# Designing a minibinder against a carboxymuconolactone decarboxylase family protein

The target is a bacterial protein of the carboxymuconolactone decarboxylase family.

Target sequence: MTIASLTTQGGCEPQLTVHINAALNVGLSPDEVIESIMHCIPYTGFPRVLNAIFVAKRIFEERNLLN

Starting binder: MSRRSRMDAMLDAAEEAREALEDSGSPVDSIELGLMLIARLRPFLSRSLLRAMWRYLVRSVEEIDDEELRARYIELAREVQRKVFGDDGFEDLQ

Every structure and outcome here is a computed prediction, and nothing has been measured.

## 1. R3L, E15R, L33F and L49Y

The variant carrying R3L, E15R, L33F and L49Y ranks worse than the starting design, which remains the current lead. In that design, binder Arg3 and Glu15 form salt bridges from helix 1 to target Asp31 and Lys57, while binder Leu33 and Leu49 rest near target Phe46 and Met38. The variant cannot be placed reliably, so its contacts are unknown. Repulsion between the new Arg15 and target Lys57 is one possible cause.

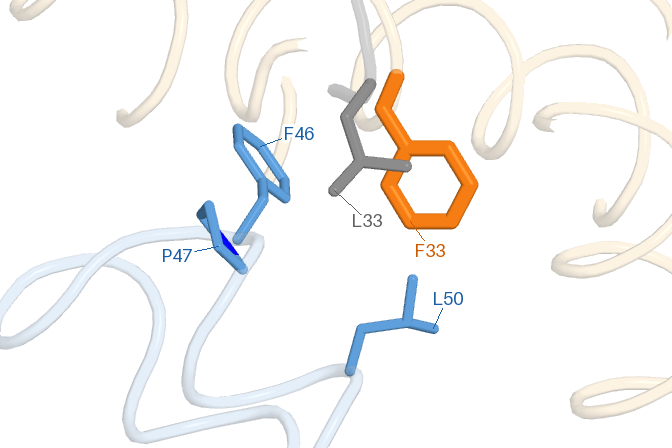
L33F, overlaid on the earlier design's pose, with the old side chain gray, the new one orange and target Phe46, Pro47 and Leu50 blue. Only one of the repeated predictions is pictured each time, with dashes for its possible hydrogen bonds; some don't hold up in repeat predictions, and the text doesn't count them.

## 2. L33I, L37F, R51E and Y56F

Together, L33I, L37F, R51E and Y56F rank far better, and all four are carried forward. On binder helix 2, Ile33 keeps only target Phe46, while the larger Phe37 reaches target Ile41 as well as Phe46. On helix 3, Phe56 stays against target Ile41 and Pro42, and position 51 makes no lasting contact before or after. Binder Arg6 also gains salt bridges to target Asp31 and Glu35. Nonpolar rings plausibly suit the hydrophobic patch around target Ile41, but no single mutation can take the credit.

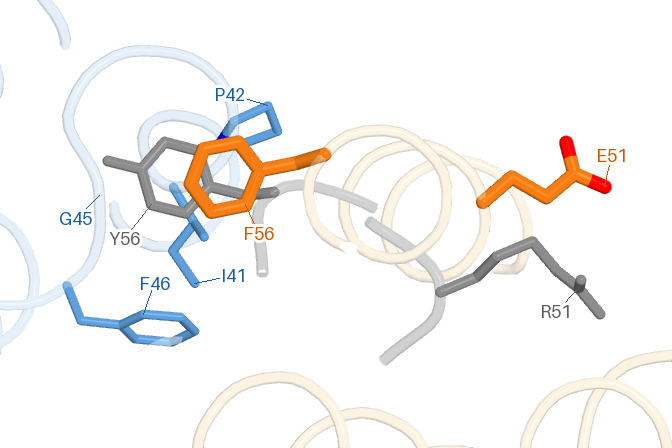
Y56F and R51E, shown with target Ile41, Pro42, Gly45 and Phe46.

## 3. R3P

R3P ranks better and becomes the current lead. Near the start of helix 1, Arg3 lies against target Ser29 and Asp31, whereas proline only grazes Asp31. Farther away, binder Ala52 gains contact with target Pro42. Proline is often tolerated in a helix's first turn, though the local contacts do not explain the gain.

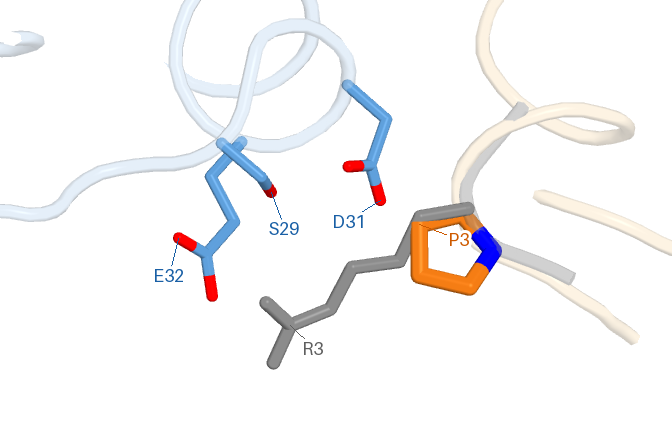
R3P beside target Ser29, Asp31 and Glu32.

## 4. M7V

With M7V the design ranks worse, so methionine stays. Binder Met7, on helix 1, spans target Pro30, Asp31 and Leu66. Valine keeps the first two but trades Leu66 for Phe60, and binder Arg6 and Met10 stop packing against target Asp31. A short, beta-branched residue may fill this site less well, and it is also less favorable in a helix.

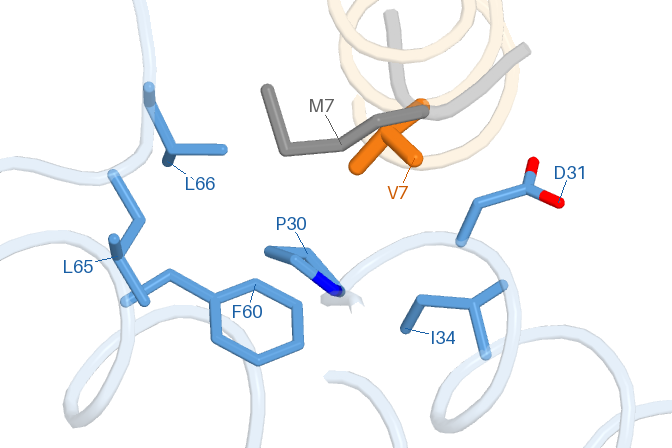
M7V among target Pro30, Asp31, Phe60 and Leu66.

## 5. A14L

A14L ranks far worse and is dropped. Binder Ala14, on helix 1, sits against target Ile53 and Phe54. Leucine adds target Met38 and Leu50, but binder Arg6 loses its salt bridge to target Asp31, and binder Arg4 its hydrogen bond to the backbone of target Asn67. The extra bulk probably shifts a closely seated helix, so new contacts come at the expense of established ones.

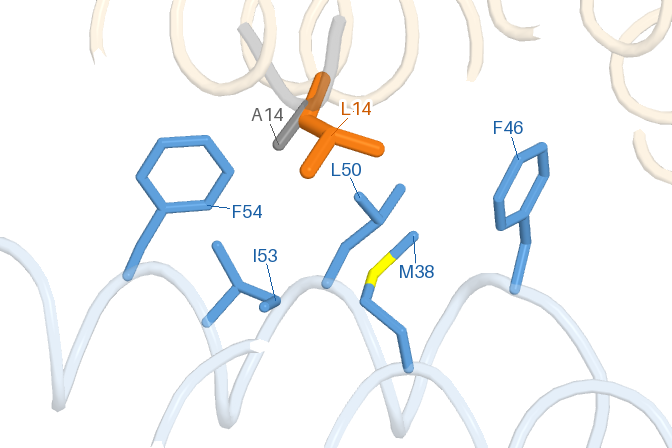
A14L facing target Met38, Leu50, Ile53 and Phe54.

## 6. R4N, A14L, L49K and A52R

Combining R4N, A14L, L49K and A52R ranks far worse, and none is kept. The prediction gives no dependable placement. In the current lead, binder Arg4 bonds to target Asn67, while Leu49 and Ala52 on helix 3 cover target Met38, His39 and Pro42. Charged replacements likely suit that largely nonpolar surface poorly, although A14L is already damaging alone.

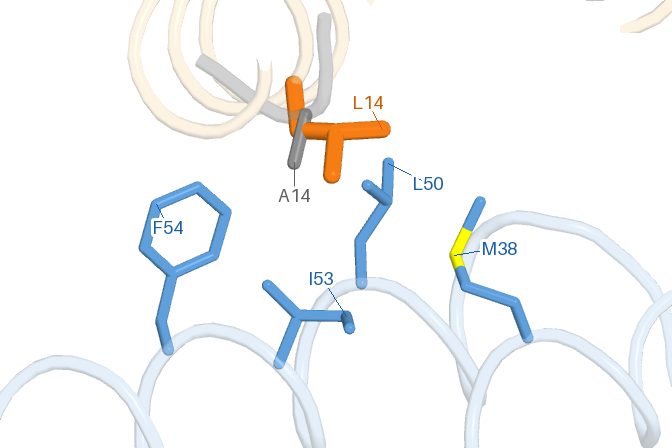
The A14L mutation of this variant, with target Met38, Leu50, Ile53 and Phe54.

## 7. S30Q

S30Q ranks worse, leaving the current lead in place. Ser30, on binder helix 2, only brushes target Phe46, whereas glutamine hydrogen-bonds to that residue's backbone. Meanwhile, binder Met10 loses target Glu35 and Met38, and binder Leu11 loses target Ile34. The new bond may be worth too little to offset looser packing along helix 1.

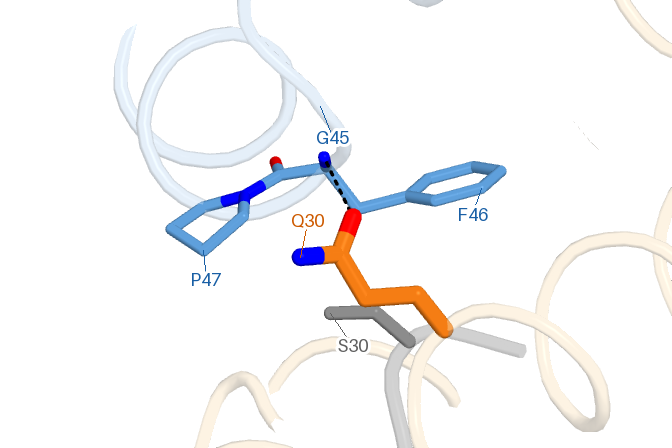
S30Q next to target Gly45, Phe46 and Pro47.

## 8. R4F, M10N, L21M and F56L

The set R4F, M10N, L21M and F56L ranks far worse and is discarded. With no trustworthy pose, only the old contacts offer clues. Binder Met10 lies across target Asp31, Ile34, Glu35 and Met38, binder Leu21 meets target Pro47, and binder Phe56 covers target Pro42 and Gly45. Polar Asn10 would likely sacrifice nonpolar packing, and Phe4 lacks arginine's hydrogen-bonding side chain, but these effects cannot be separated.

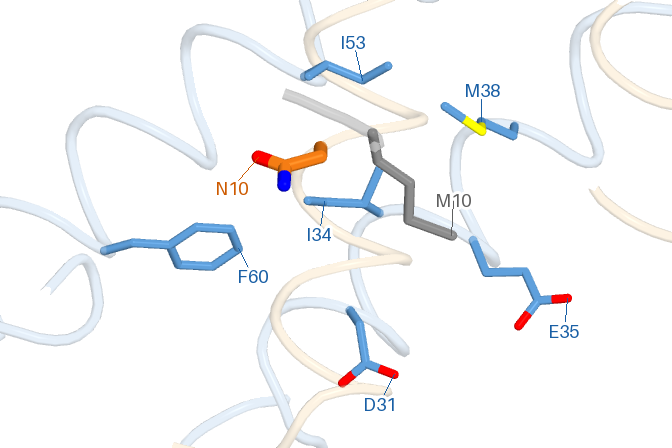
M10N, overlaid on the earlier design's pose, near target Asp31, Ile34, Glu35 and Met38.

## 9. D8R, G25P and M53I

D8R, G25P and M53I give a variant that ranks better and takes over as the current lead. Two binder positions without steady contacts now engage: Arg8 on helix 1 hydrogen-bonds to the backbone of target Leu66, and Pro25 in a loop rests against target Pro47. Ile53 on helix 3 touches target Ile41, as methionine does, and binder Arg59 gains a hydrogen bond to the backbone of target Pro42. A wider interface and a stiffer loop could both contribute.

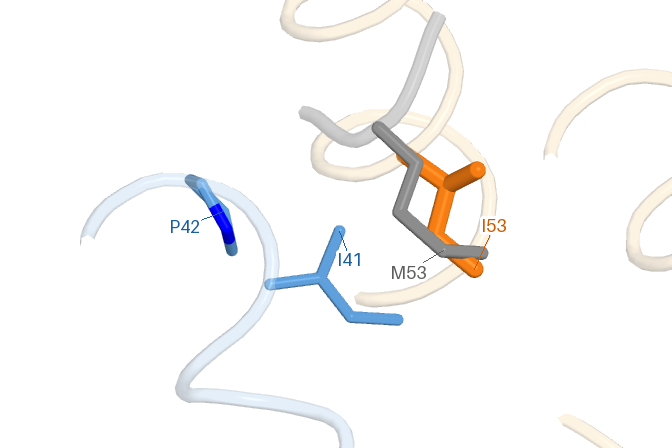
M53I alongside target Ile41 and Pro42.

## 10. R4K, S30Q and I31A

After R4K, S30Q and I31A, the design ranks far worse, so these are left behind. Binder Arg4 now bonds to the backbone of target Leu65, while lysine bonds to Asn67 instead. On helix 2, Gln30 only skims target Phe46 and Pro47, and position 31 has no steady contact either way. Binder Arg6 loses its salt bridge to target Glu35. An altered hold on the target's tail, or poorer packing within the binder from I31A, might be responsible.

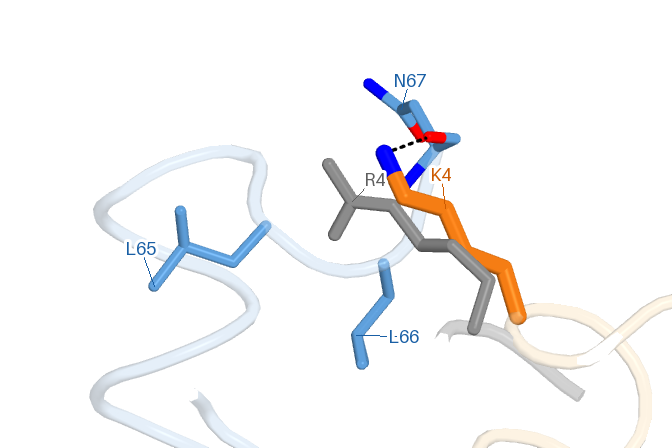
R4K near target Leu65, Leu66 and Asn67.

## 11. S30Q

Made alone on the current lead, S30Q ranks about the same and is not adopted. Glutamine again replaces serine's glancing contact with a hydrogen bond to the backbone of target Phe46. Binder Phe37 loses target Ile41, and binder Leu41 loses target Met38. In both backgrounds, this bond comes with lost packing elsewhere and no net benefit.

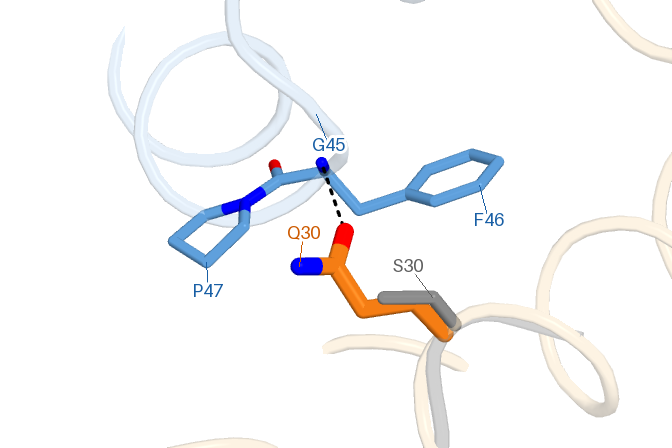
S30Q on the newer design, with target Gly45, Phe46 and Pro47.

## 12. M7V

M7V ranks worse in this background too, and Met7 is retained. Valine holds target Pro30 and Asp31 but again misses Leu66. Binder Leu11 picks up that target residue, apparently without making up the difference. The repeat supports the idea that methionine's reach matters.

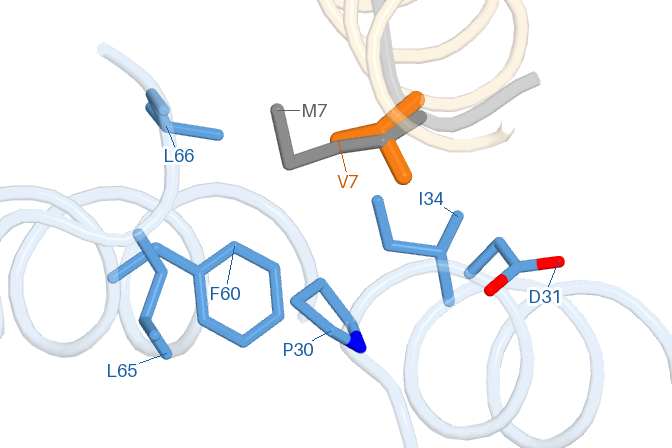
M7V on the newer design, with target Pro30, Asp31 and Leu66.

## 13. R4K, M7V, R18A and L49M

The combination of R4K, M7V, R18A and L49M ranks far worse and is set aside. Binder Lys4 switches the backbone bond from target Leu65 to Asn67, and binder Val7 loses target Leu66. Binder Ala18 still meets target Phe54, and Met49 keeps target Met38 and His39. M7V probably explains part of the drop, but the rest cannot be assigned.

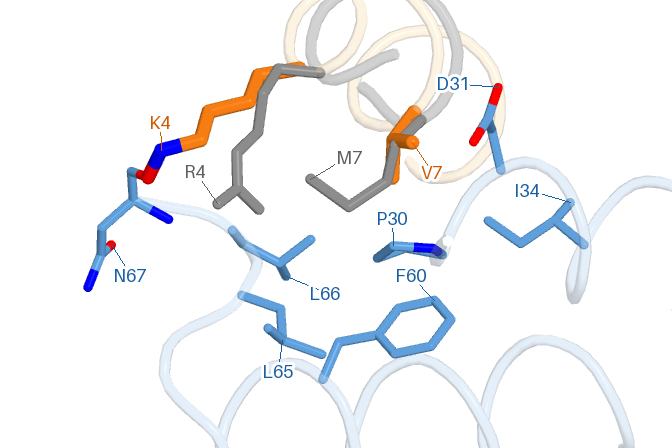
M7V and R4K, shown with target Pro30, Asp31, Leu65, Leu66 and Asn67.

## 14. A14V

A14V alone ranks far worse, so alanine stays. Valine keeps target Ile53 but exchanges Phe54 for Leu50, and binder Arg6 loses its salt bridge to target Glu35. As with leucine, contacts change two helical turns away, suggesting that even a modest increase in size unseats helix 1.

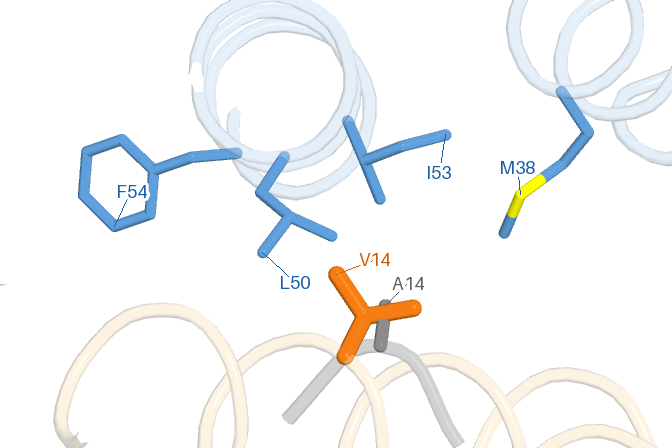
A14V facing target Met38, Leu50, Ile53 and Phe54.

## 15. A17F, S30M, F56V and R59A

A variant with A17F, S30M, F56V and R59A ranks far worse, and the current lead stands. Binder Phe56 covers target Ile41, Pro42, Gly45 and Phe46, but valine keeps only Pro42, and Ala59 gives up the bond to that proline's backbone. Binder Phe17 has less contact with target Leu50 than alanine does, while Met30 reaches target Pro47. Binder Arg6 also loses its salt bridges. Lost coverage on helix 3 and crowding on helix 1 are both plausible causes.

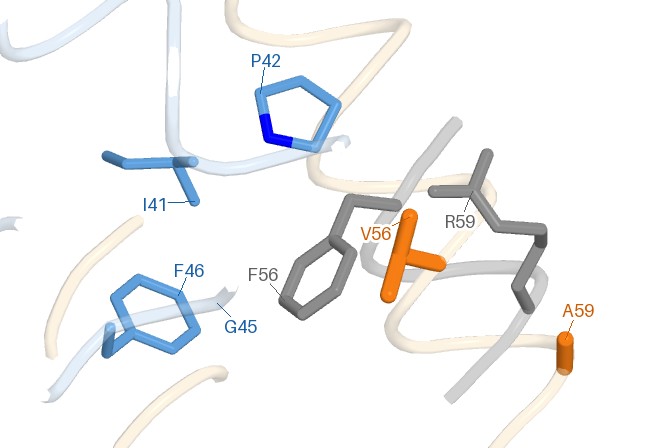
F56V and R59A beside target Ile41, Pro42, Gly45 and Phe46.

## 16. P3A

P3A leaves the ranking essentially unchanged, and proline is kept. Either residue makes only marginal contact with target Asp31. This suggests that the earlier gain from R3P owes more to removing arginine than to anything special about proline.

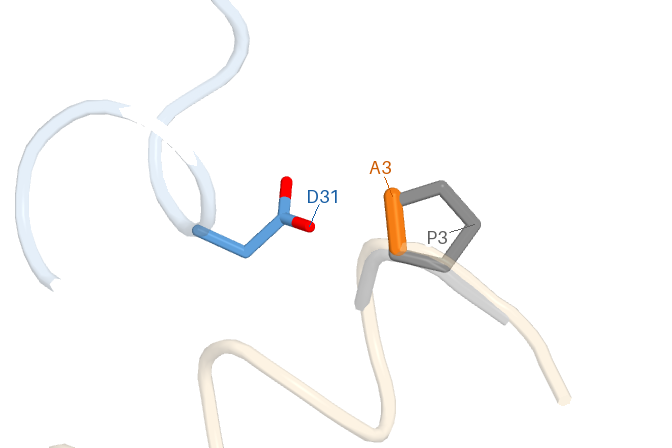
P3A next to target Asp31.

## The final design and what the target favors

The best design overall is variant 9, which ranks far better than the start and has a confidently predicted interface. It carries R3P, D8R, G25P, L33I, L37F, R51E, M53I and Y56F.

Final binder: MSPRSRMRAMLDAAEEAREALEDSPSPVDSIEIGLMFIARLRPFLSRSLLEAIWRFLVRSVEEIDDEELRARYIELAREVQRKVFGDDGFEDLQ

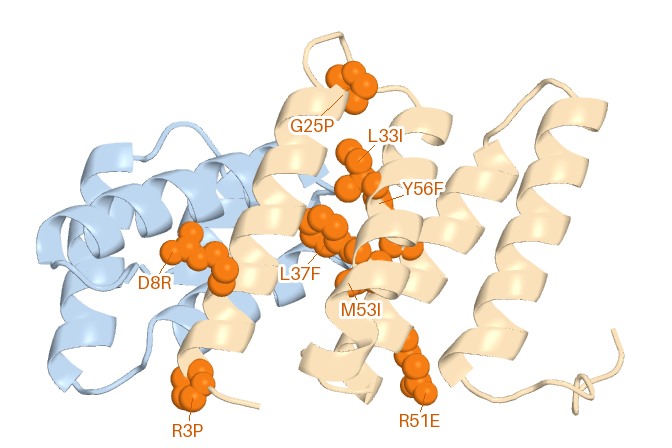
The final complex, with the target pale blue, the binder pale orange and side chains that differ from the start as orange spheres.

The predictions favor a nonpolar face over target Met38, Ile41, Pro42 and Phe46. The binder supplies aromatic rings at 37 and 56, supported by aliphatic residues at 33, 41, 45, 49, 52 and 53, although the evidence here comes from contacts and grouped mutations. Single mutations give firmer guidance on helix 1: a small residue at 3, a long, flexible methionine at 7 reaching target Leu66, and alanine at 14 against target Ile53 and Phe54. Binder Met10 and Leu11 add packing around target Ile34.

Around this core, the best model uses arginines. Binder Arg6 pairs with target Asp31 and Glu35, while binder Arg4, Arg8 and Arg59 bond to the target's backbone.

The predictions argue against enlarging Ala14 or shortening Met7 to valine and, less certainly, against shrinking Phe56, replacing Arg4 or putting polar residues at 10, 49 and 52. They also give no reward for an added contact, such as the Gln30 hydrogen bond, when existing packing is lost with it.